A glutamate on a loop of the target meets serine, leucine and arginine side chains from the binder, so that hydrogen bonding, packing and charge pairing all converge on one residue. The target is a bacterial ribosome maturation factor RimP N-terminal domain-containing protein, and the binder is an 87-residue minibinder. All structures and binding effects here are model predictions, and experiments might show something different.

Target sequence: MRINFKQKELIDELINTLIKKFPEVEFIDITESPEDSESLWINVTAPNDEDKEIELRAFASDKTTDILTDYGYHILVMPTRMRIPNCLLFGE

Starting binder: NNGKKSAEELSSAELLLLILFVKALARNLREGEIDQKVLDDFAEFAGNLDVGYSEKDIREAFKSPKKGRKVLKDYNIFLDKAGWARK

Structure prediction before any mutation:
């Protein structure tokens, strides 16, 4: 996966802004869309509250839409519900 | 049921087409150029997704920067949901 300096700068700022507004959210990783390797997914933990998750998706989409229109970088924030397995809540 | 596809119903090929639509609309907001036949195909495709926009709305999105940005945001949210459904 290639991320140029400007993309990294924009992604880092997006993650920081997102966590500041939604402090319960944690960054997981960055992956490529299976359909389009130039489209990046920022995987984060989802807020527990469904209304908060809806707010998160709207806030993130507003920011990523600006990045797409201003720079042409397609980035999506993907909240993942961490179903508590399970045995691995705090383990590796 | 309005006959439109929900985020969970998209195939992998339709997900790619949605990505291309979103990129095309964003490029149009930046540069203002799109082939009319390509626009026709995108409007038919995107208008058949359960986002809340008709073909007419999508054509207006390519003509109006303010509407274009709003439509783009809503289709990005739909795309996020579609990507999650396949994860």
């Amino acid at each position: 996966m290639r991320i140029n300096f400007k993309q990294k700068e924009l992604i880092d700022e997006l993650i920081n802004t997102l966590i500041k507004k939604f402090p319960e959210v944690e960054f997981i990783d960055i992956t490529e869309s299976p359909e389009d390797s130039e489209s990046l997914w920022i995987n984060v933990t989802a807020p527990n509250d469904e209304d908060k998750e809806i707010e998160l998706r709207a806030f993130a989409s507003d920011k990523t839409t600006d990045i797409l229109t201003d720079y042409g970088y397609h980035i999506l924030v993907m909240p993942t519900r961490m179903r508590i397995p399970n045995c691995l809540l705090f383990g590796e | 049921n309005n006959g439109k596809k929900s985020a969970e119903e998209l195939s992998s090929a339709e997900l790619l087409l949605l990505i291309l639509f979103v990129k095309a609309l964003a490029r149009n907001l930046r540069e203002g150029e799109i082939d009319q036949k390509v626009l026709d195909d995108f409007a038919e495709f995107a208008g058949n997704l359960d986002v809340g926009y008709s073909e007419k709305d999508i054509r207006e999105a390519f003509k109006s920067p303010k509407k274009g940005r709003k439509v783009l945001k809503d289709y990005n949210i739909f795309l996020d949901k579609a990507g999650w459904a396949r994860k």

That glutamate, Glu35, shares an acidic target loop with Asp36 and Glu38. The site also includes a target helix, with residues from Glu53 to Tyr71, and strands bearing Trp41, His74, Leu76 and Met78. The binder's first helix runs past the acidic loop, while its fourth lies against the helix and strands. Each candidate makes one change to the best design so far and is compared with it.

The first candidate, Asp80Val in the binder's fourth helix, ranks far higher than the start. Aspartate forms a salt bridge with target Arg57 and rests on Met78; valine gives up the bridge and packs against both Leu76 and Met78. A nonpolar side chain probably suits this hydrophobic patch better than a carboxylate, which is costly to strip of water. Elsewhere, binder Trp84 gains a hydrogen bond to the backbone of target Pro79. Val80 is carried forward.

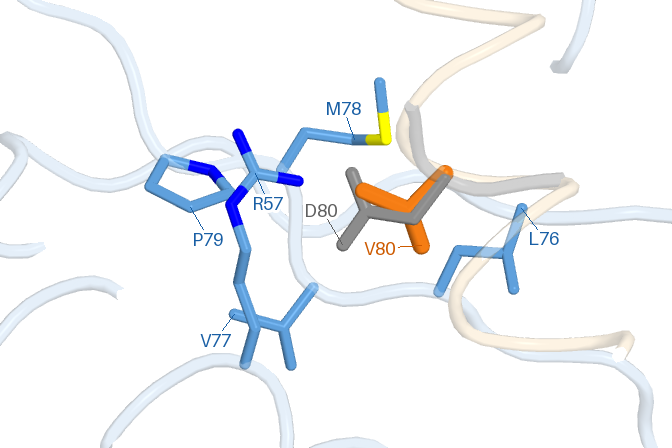
Asp80Val, with the old side chain gray, the new one orange, and target residues including Arg57, Leu76 and Met78 blue. The close-ups each come from a single predicted structure, whose polar contacts are dashed; some don't hold up in repeat predictions, and the text doesn't count them.

Arg69Lys, earlier in the same helix, leaves the ranking about level. Arginine pairs with target Asp62 and Asp66 and hydrogen-bonds to the Asp62 backbone. Lysine retains only the Asp66 bridge and the packing against target Thr65, which suggests that the links to Asp62 are dispensable. The binder keeps Arg69.

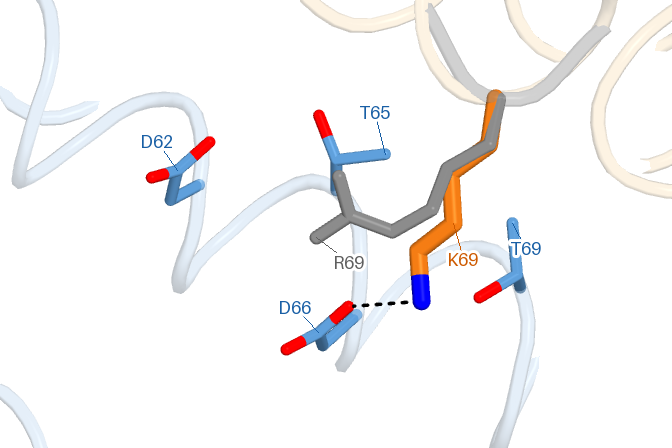
Arg69Lys beside target Asp62, Thr65 and Asp66.

In the first helix, Leu15Ile is predicted to improve binding. Both isomers lie against target Glu35. Binder Ser12 gains packing with that glutamate, and binder Asn76 with target Leu76, while the hydrogen bond to target Pro79 disappears. These small shifts do not clearly explain the gain. Ile15 joins the best design so far.

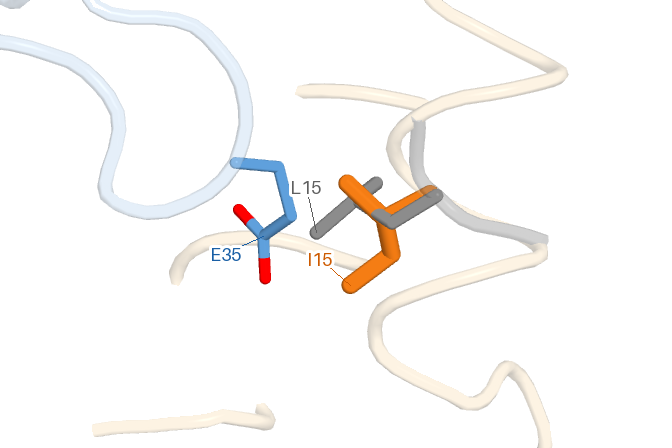
Leu15Ile beside target Glu35.

With Leu72Trp in the fourth helix, the candidate ranks far lower. Leucine sits against Thr65 and Leu68 on the target helix, whereas tryptophan touches Thr65 and Thr69. The large indole ring may be unable to settle into the space that leucine occupies between the helices. Leucine stays.

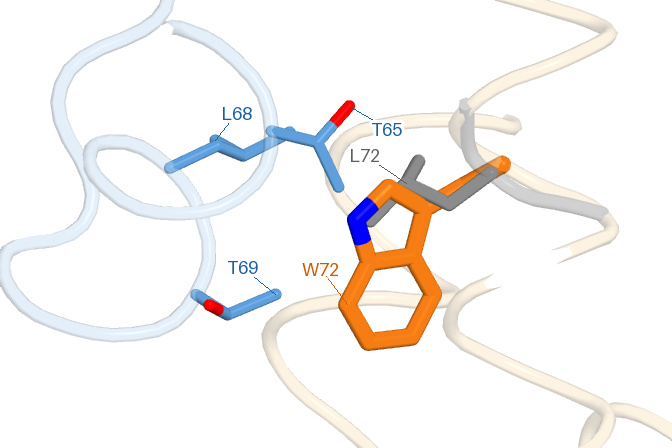
Leu72Trp with target Thr65, Leu68 and Thr69.

Next door, Lys73Gly makes little difference to predicted binding. Removing the side chain removes packing against target Ala58, Ser61 and Asp62, but the hydrogen bond to Ser61 survives because it comes from the binder's backbone. The side chain seems to add little despite its contacts. The change is not adopted.

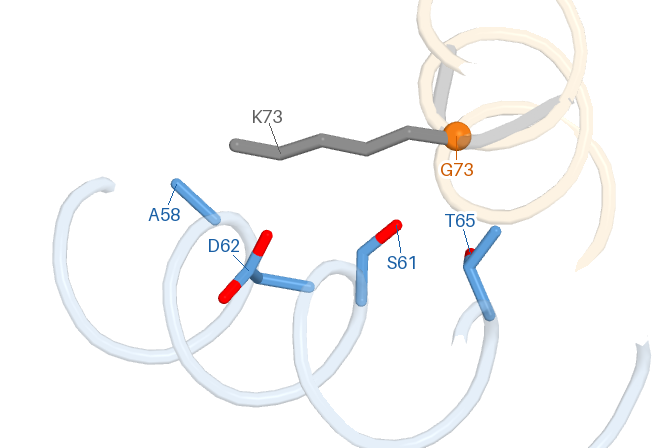
Lys73Gly with target Ala58, Ser61 and Asp62.

Arg69Lys returns, now alongside binder Ile15, and ranks about the same. In this comparison arginine only grazes target Thr65 and Asp66, while lysine packs against both and forms a salt bridge with Asp66. Closer contact brings no evident benefit, so arginine remains.

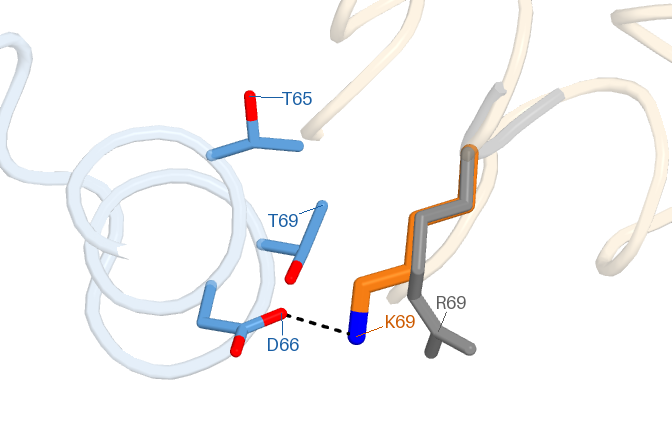
Arg69Lys near target Thr65, Asp66 and Thr69.

Trp84Gln, toward the end of the fourth helix, ranks higher. Tryptophan simply leans on target Thr80. Glutamine hydrogen-bonds to target Glu53, Arg57 and the backbone of Pro79, and also packs against that proline. An amide can both donate and accept hydrogen bonds, which plausibly suits a spot where opposite charges sit together. The gain comes even though binder Val22 and Leu72 lose their packing on the target. Gln84 is carried forward.

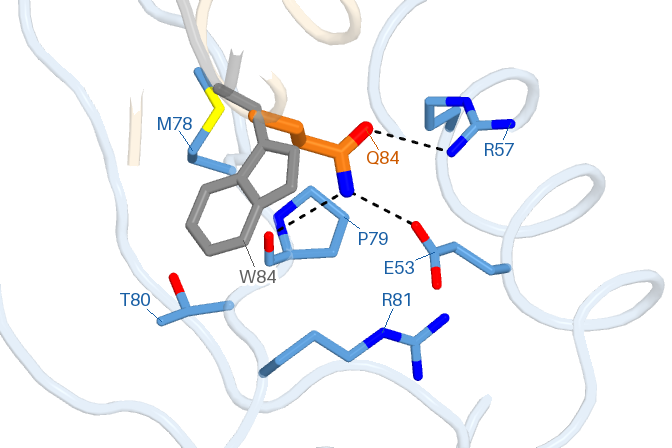
Trp84Gln among target Glu53, Arg57, Pro79 and Thr80.

Predicted binding is essentially unchanged by Leu16Tyr in the first helix. Either side chain lies against target Glu35 and Asp36, and the tyrosine hydroxyl finds no hydrogen-bond partner on the target. Leucine is retained.

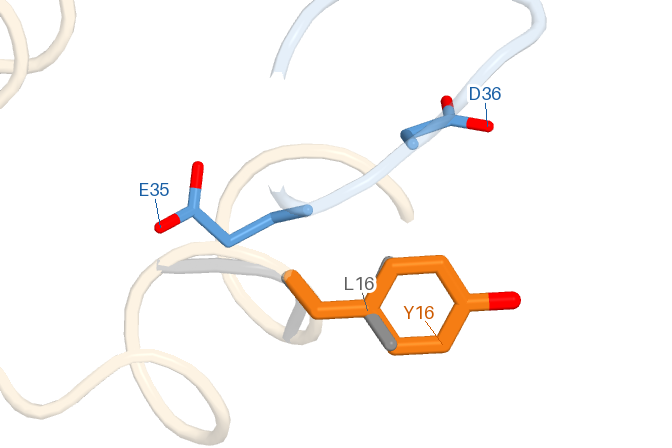
Leu16Tyr beside target Glu35 and Asp36.

At the binder's tail, Lys87Ser ranks about level. Lysine reaches across target Trp41 and Met78 and hydrogen-bonds to Asn43 and Thr80, whereas serine makes no lasting contact. Chain ends are often mobile, so these interactions may be worth less than they appear. Lysine stays.

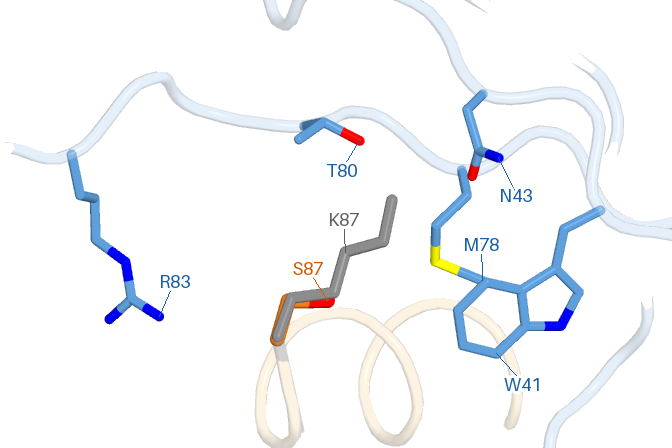
Lys87Ser with target Trp41, Asn43, Met78 and Thr80.

Leu16Met has no appreciable effect on the ranking. Methionine holds on to target Glu35 but lacks leucine's contact with Asp36. Together with the tyrosine result, this suggests that the position accepts various sizeable side chains. The change is set aside.

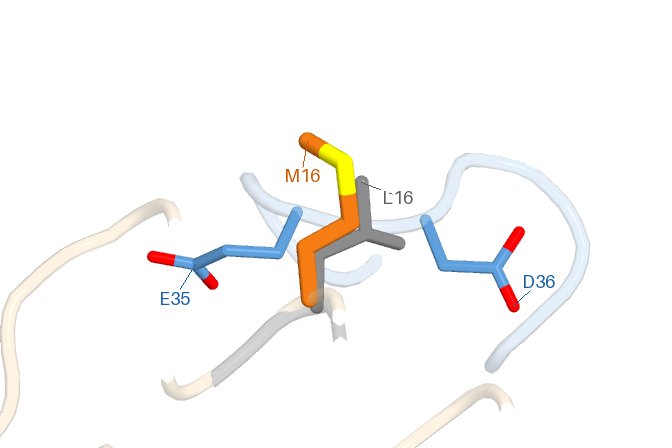
Leu16Met beside target Glu35 and Asp36.

Its neighbour's change, Ile15Met, ranks alongside the best design so far. The flexible, unbranched methionine rests on target Glu35 just as isoleucine does, so branching near the backbone is unlikely to be the whole reason for isoleucine's advantage over leucine. Isoleucine remains.

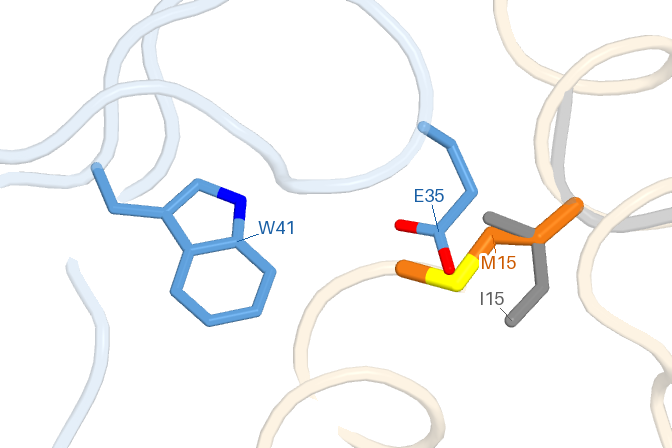
Ile15Met with target Glu35 and Trp41.

Lys73Arg, in the fourth helix, is predicted neither to improve nor to impair binding. Arginine preserves the positive charge and the packing against target Ser61, Asp62 and Thr65, but loses the Ala58 contact and the Asp62 salt bridge that lysine makes in this design. As with glycine, the losses seem cheap. Lysine is kept.

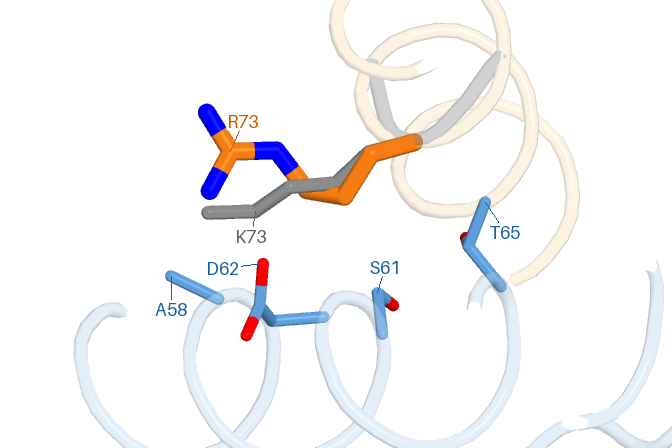
Lys73Arg with target Ala58, Ser61, Asp62 and Thr65.

The candidate with Gly83Tyr, late in the fourth helix, ranks lower. Glycine scarcely reaches target Trp41 and Met78. Tyrosine covers both, along with target Pro34, Glu35 and Leu76, and hydrogen-bonds to Ser33 and Glu35. Farther away, binder Val22 and Leu72 regain packing, but binder Lys23 loses its salt bridge to target Glu38 and its contact with His74, and binder Arg30 leaves target Asp70. The ring may shift the whole binder at a cost that outweighs its local gains. Glycine stays.

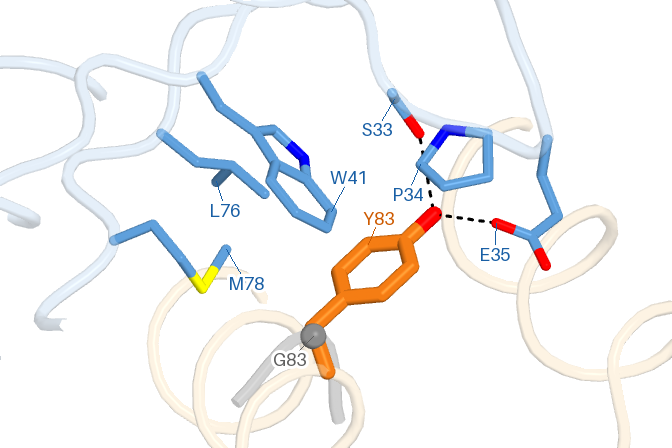
Gly83Tyr among target Ser33, Glu35, Trp41, Leu76 and Met78.

Leu72His is predicted to impair binding. Leucine by now only brushes target Thr65, while histidine presses against Thr65 and Leu68. Some contacts form elsewhere, but binder Lys23 loses its bridge to target Glu38, and binder Ala26 and Arg30 stop packing against target Thr69. Like tryptophan, histidine brings a rigid ring that may fit poorly here, and it is not kept.

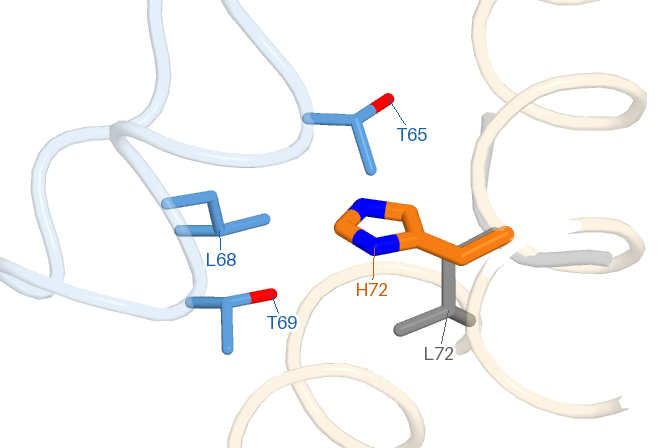
Leu72His with target Thr65, Leu68 and Thr69.

Ser12Asn, early in the first helix, leaves the ranking much as it is. Serine hydrogen-bonds to target Glu35 and packs against it, whereas asparagine hardly meets it. Binder Lys87 gains packing with target Thr80, so the lost bond may be either minor or offset. Serine remains.

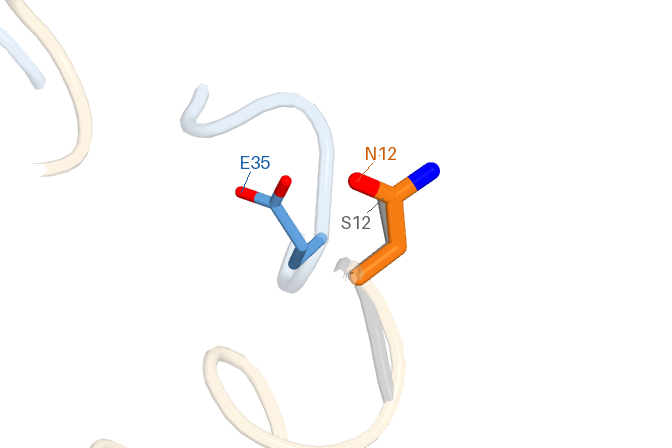
Ser12Asn beside target Glu35.

Farther along that helix, Ala26Phe ranks lower. Alanine's methyl group nestles against target Leu68 and Thr69, while phenylalanine contacts Thr65 and Leu68. Binder Arg30 loses its packing with target Thr69 and Asp70, and binder Lys73 with target Ala58. The bulky ring probably props the helices apart, and alanine is retained.

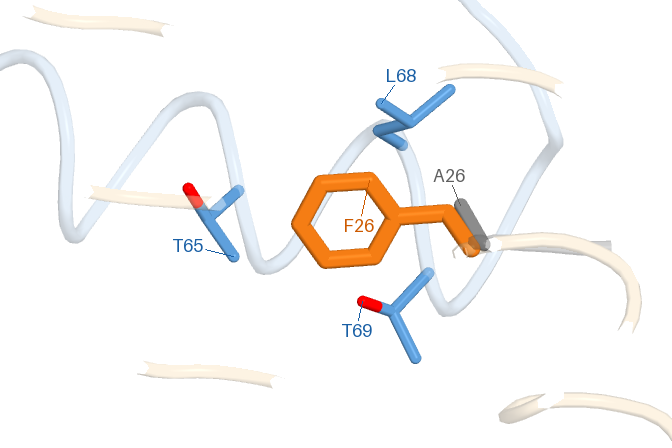
Ala26Phe with target Thr65, Leu68 and Thr69.

Arg86Ile, at the end of the fourth helix, is about neutral for predicted binding. A salt bridge with target Glu35 gives way to nonpolar contact with target Trp41, perhaps an even trade. The binder keeps arginine.

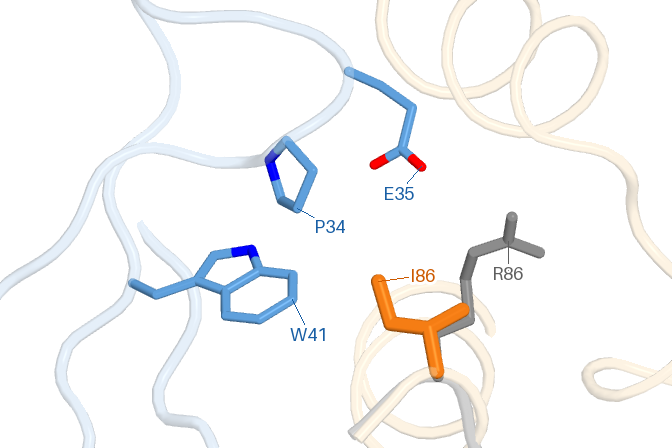
Arg86Ile near target Pro34, Glu35 and Trp41.

With Lys73Tyr, the ranking holds about steady. Tyrosine covers the same stretch of target helix as lysine and replaces the Asp62 salt bridge with a hydrogen bond to the backbone of target Ala58, which binder Ile77 no longer packs against. Glycine, arginine and tyrosine are thus all tolerated here. Lysine stays.

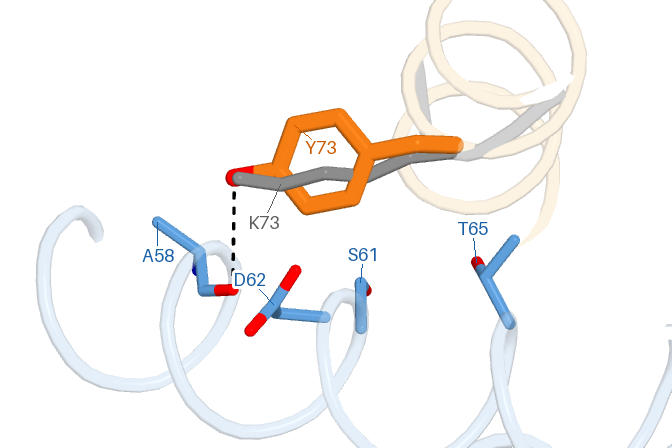
Lys73Tyr with target Ala58, Ser61, Asp62 and Thr65.

Ile15Val ranks about equal to the best design so far. Valine is one carbon smaller yet still rests on target Glu35, so that carbon appears unnecessary. Isoleucine is kept.

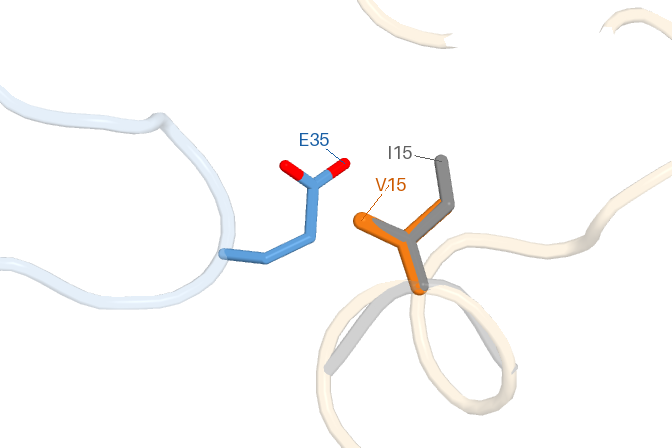
Ile15Val beside target Glu35.

The best design overall combines Leu15Ile, Asp80Val and Trp84Gln. It ranks far higher than the start, and its interface is predicted with confidence.

Final binder: NNGKKSAEELSSAEILLLILFVKALARNLREGEIDQKVLDDFAEFAGNLDVGYSEKDIREAFKSPKKGRKVLKDYNIFLVKAGQARK

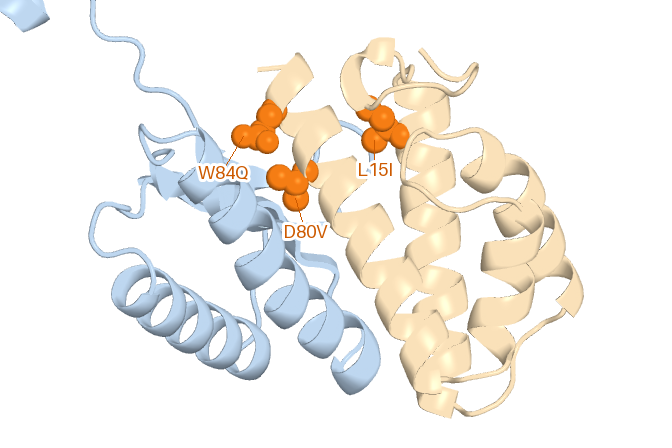
The whole final complex, with the target pale blue, the binder pale orange, and binder Ile15, Val80 and Gln84 as orange spheres.

Against this target, the predictions favor a fourth helix that matches the chemistry beneath it: a compact nonpolar side chain at binder position 80, over target Leu76 and Met78, and a hydrogen-bonding amide at 84, among target Glu53, Arg57 and Pro79. At binder position 15, beside target Glu35, they prefer isoleucine to leucine, with valine and methionine doing about as well as isoleucine. In the final model, binder Lys23 also pairs with target Asp36 and Glu38, and binder Asn76 hydrogen-bonds to target Thr65 and His74, though no candidate tests either position.

Binder positions 12, 16, 69, 73, 86 and 87 tolerate the replacements tried, even when a salt bridge or hydrogen bond is lost. What the predictions disfavor is an aromatic ring at binder positions 26, 72 or 83, where alanine, leucine and glycine respectively rank higher. A larger side chain can add contacts of its own while disturbing others, so it is best judged across the whole interface.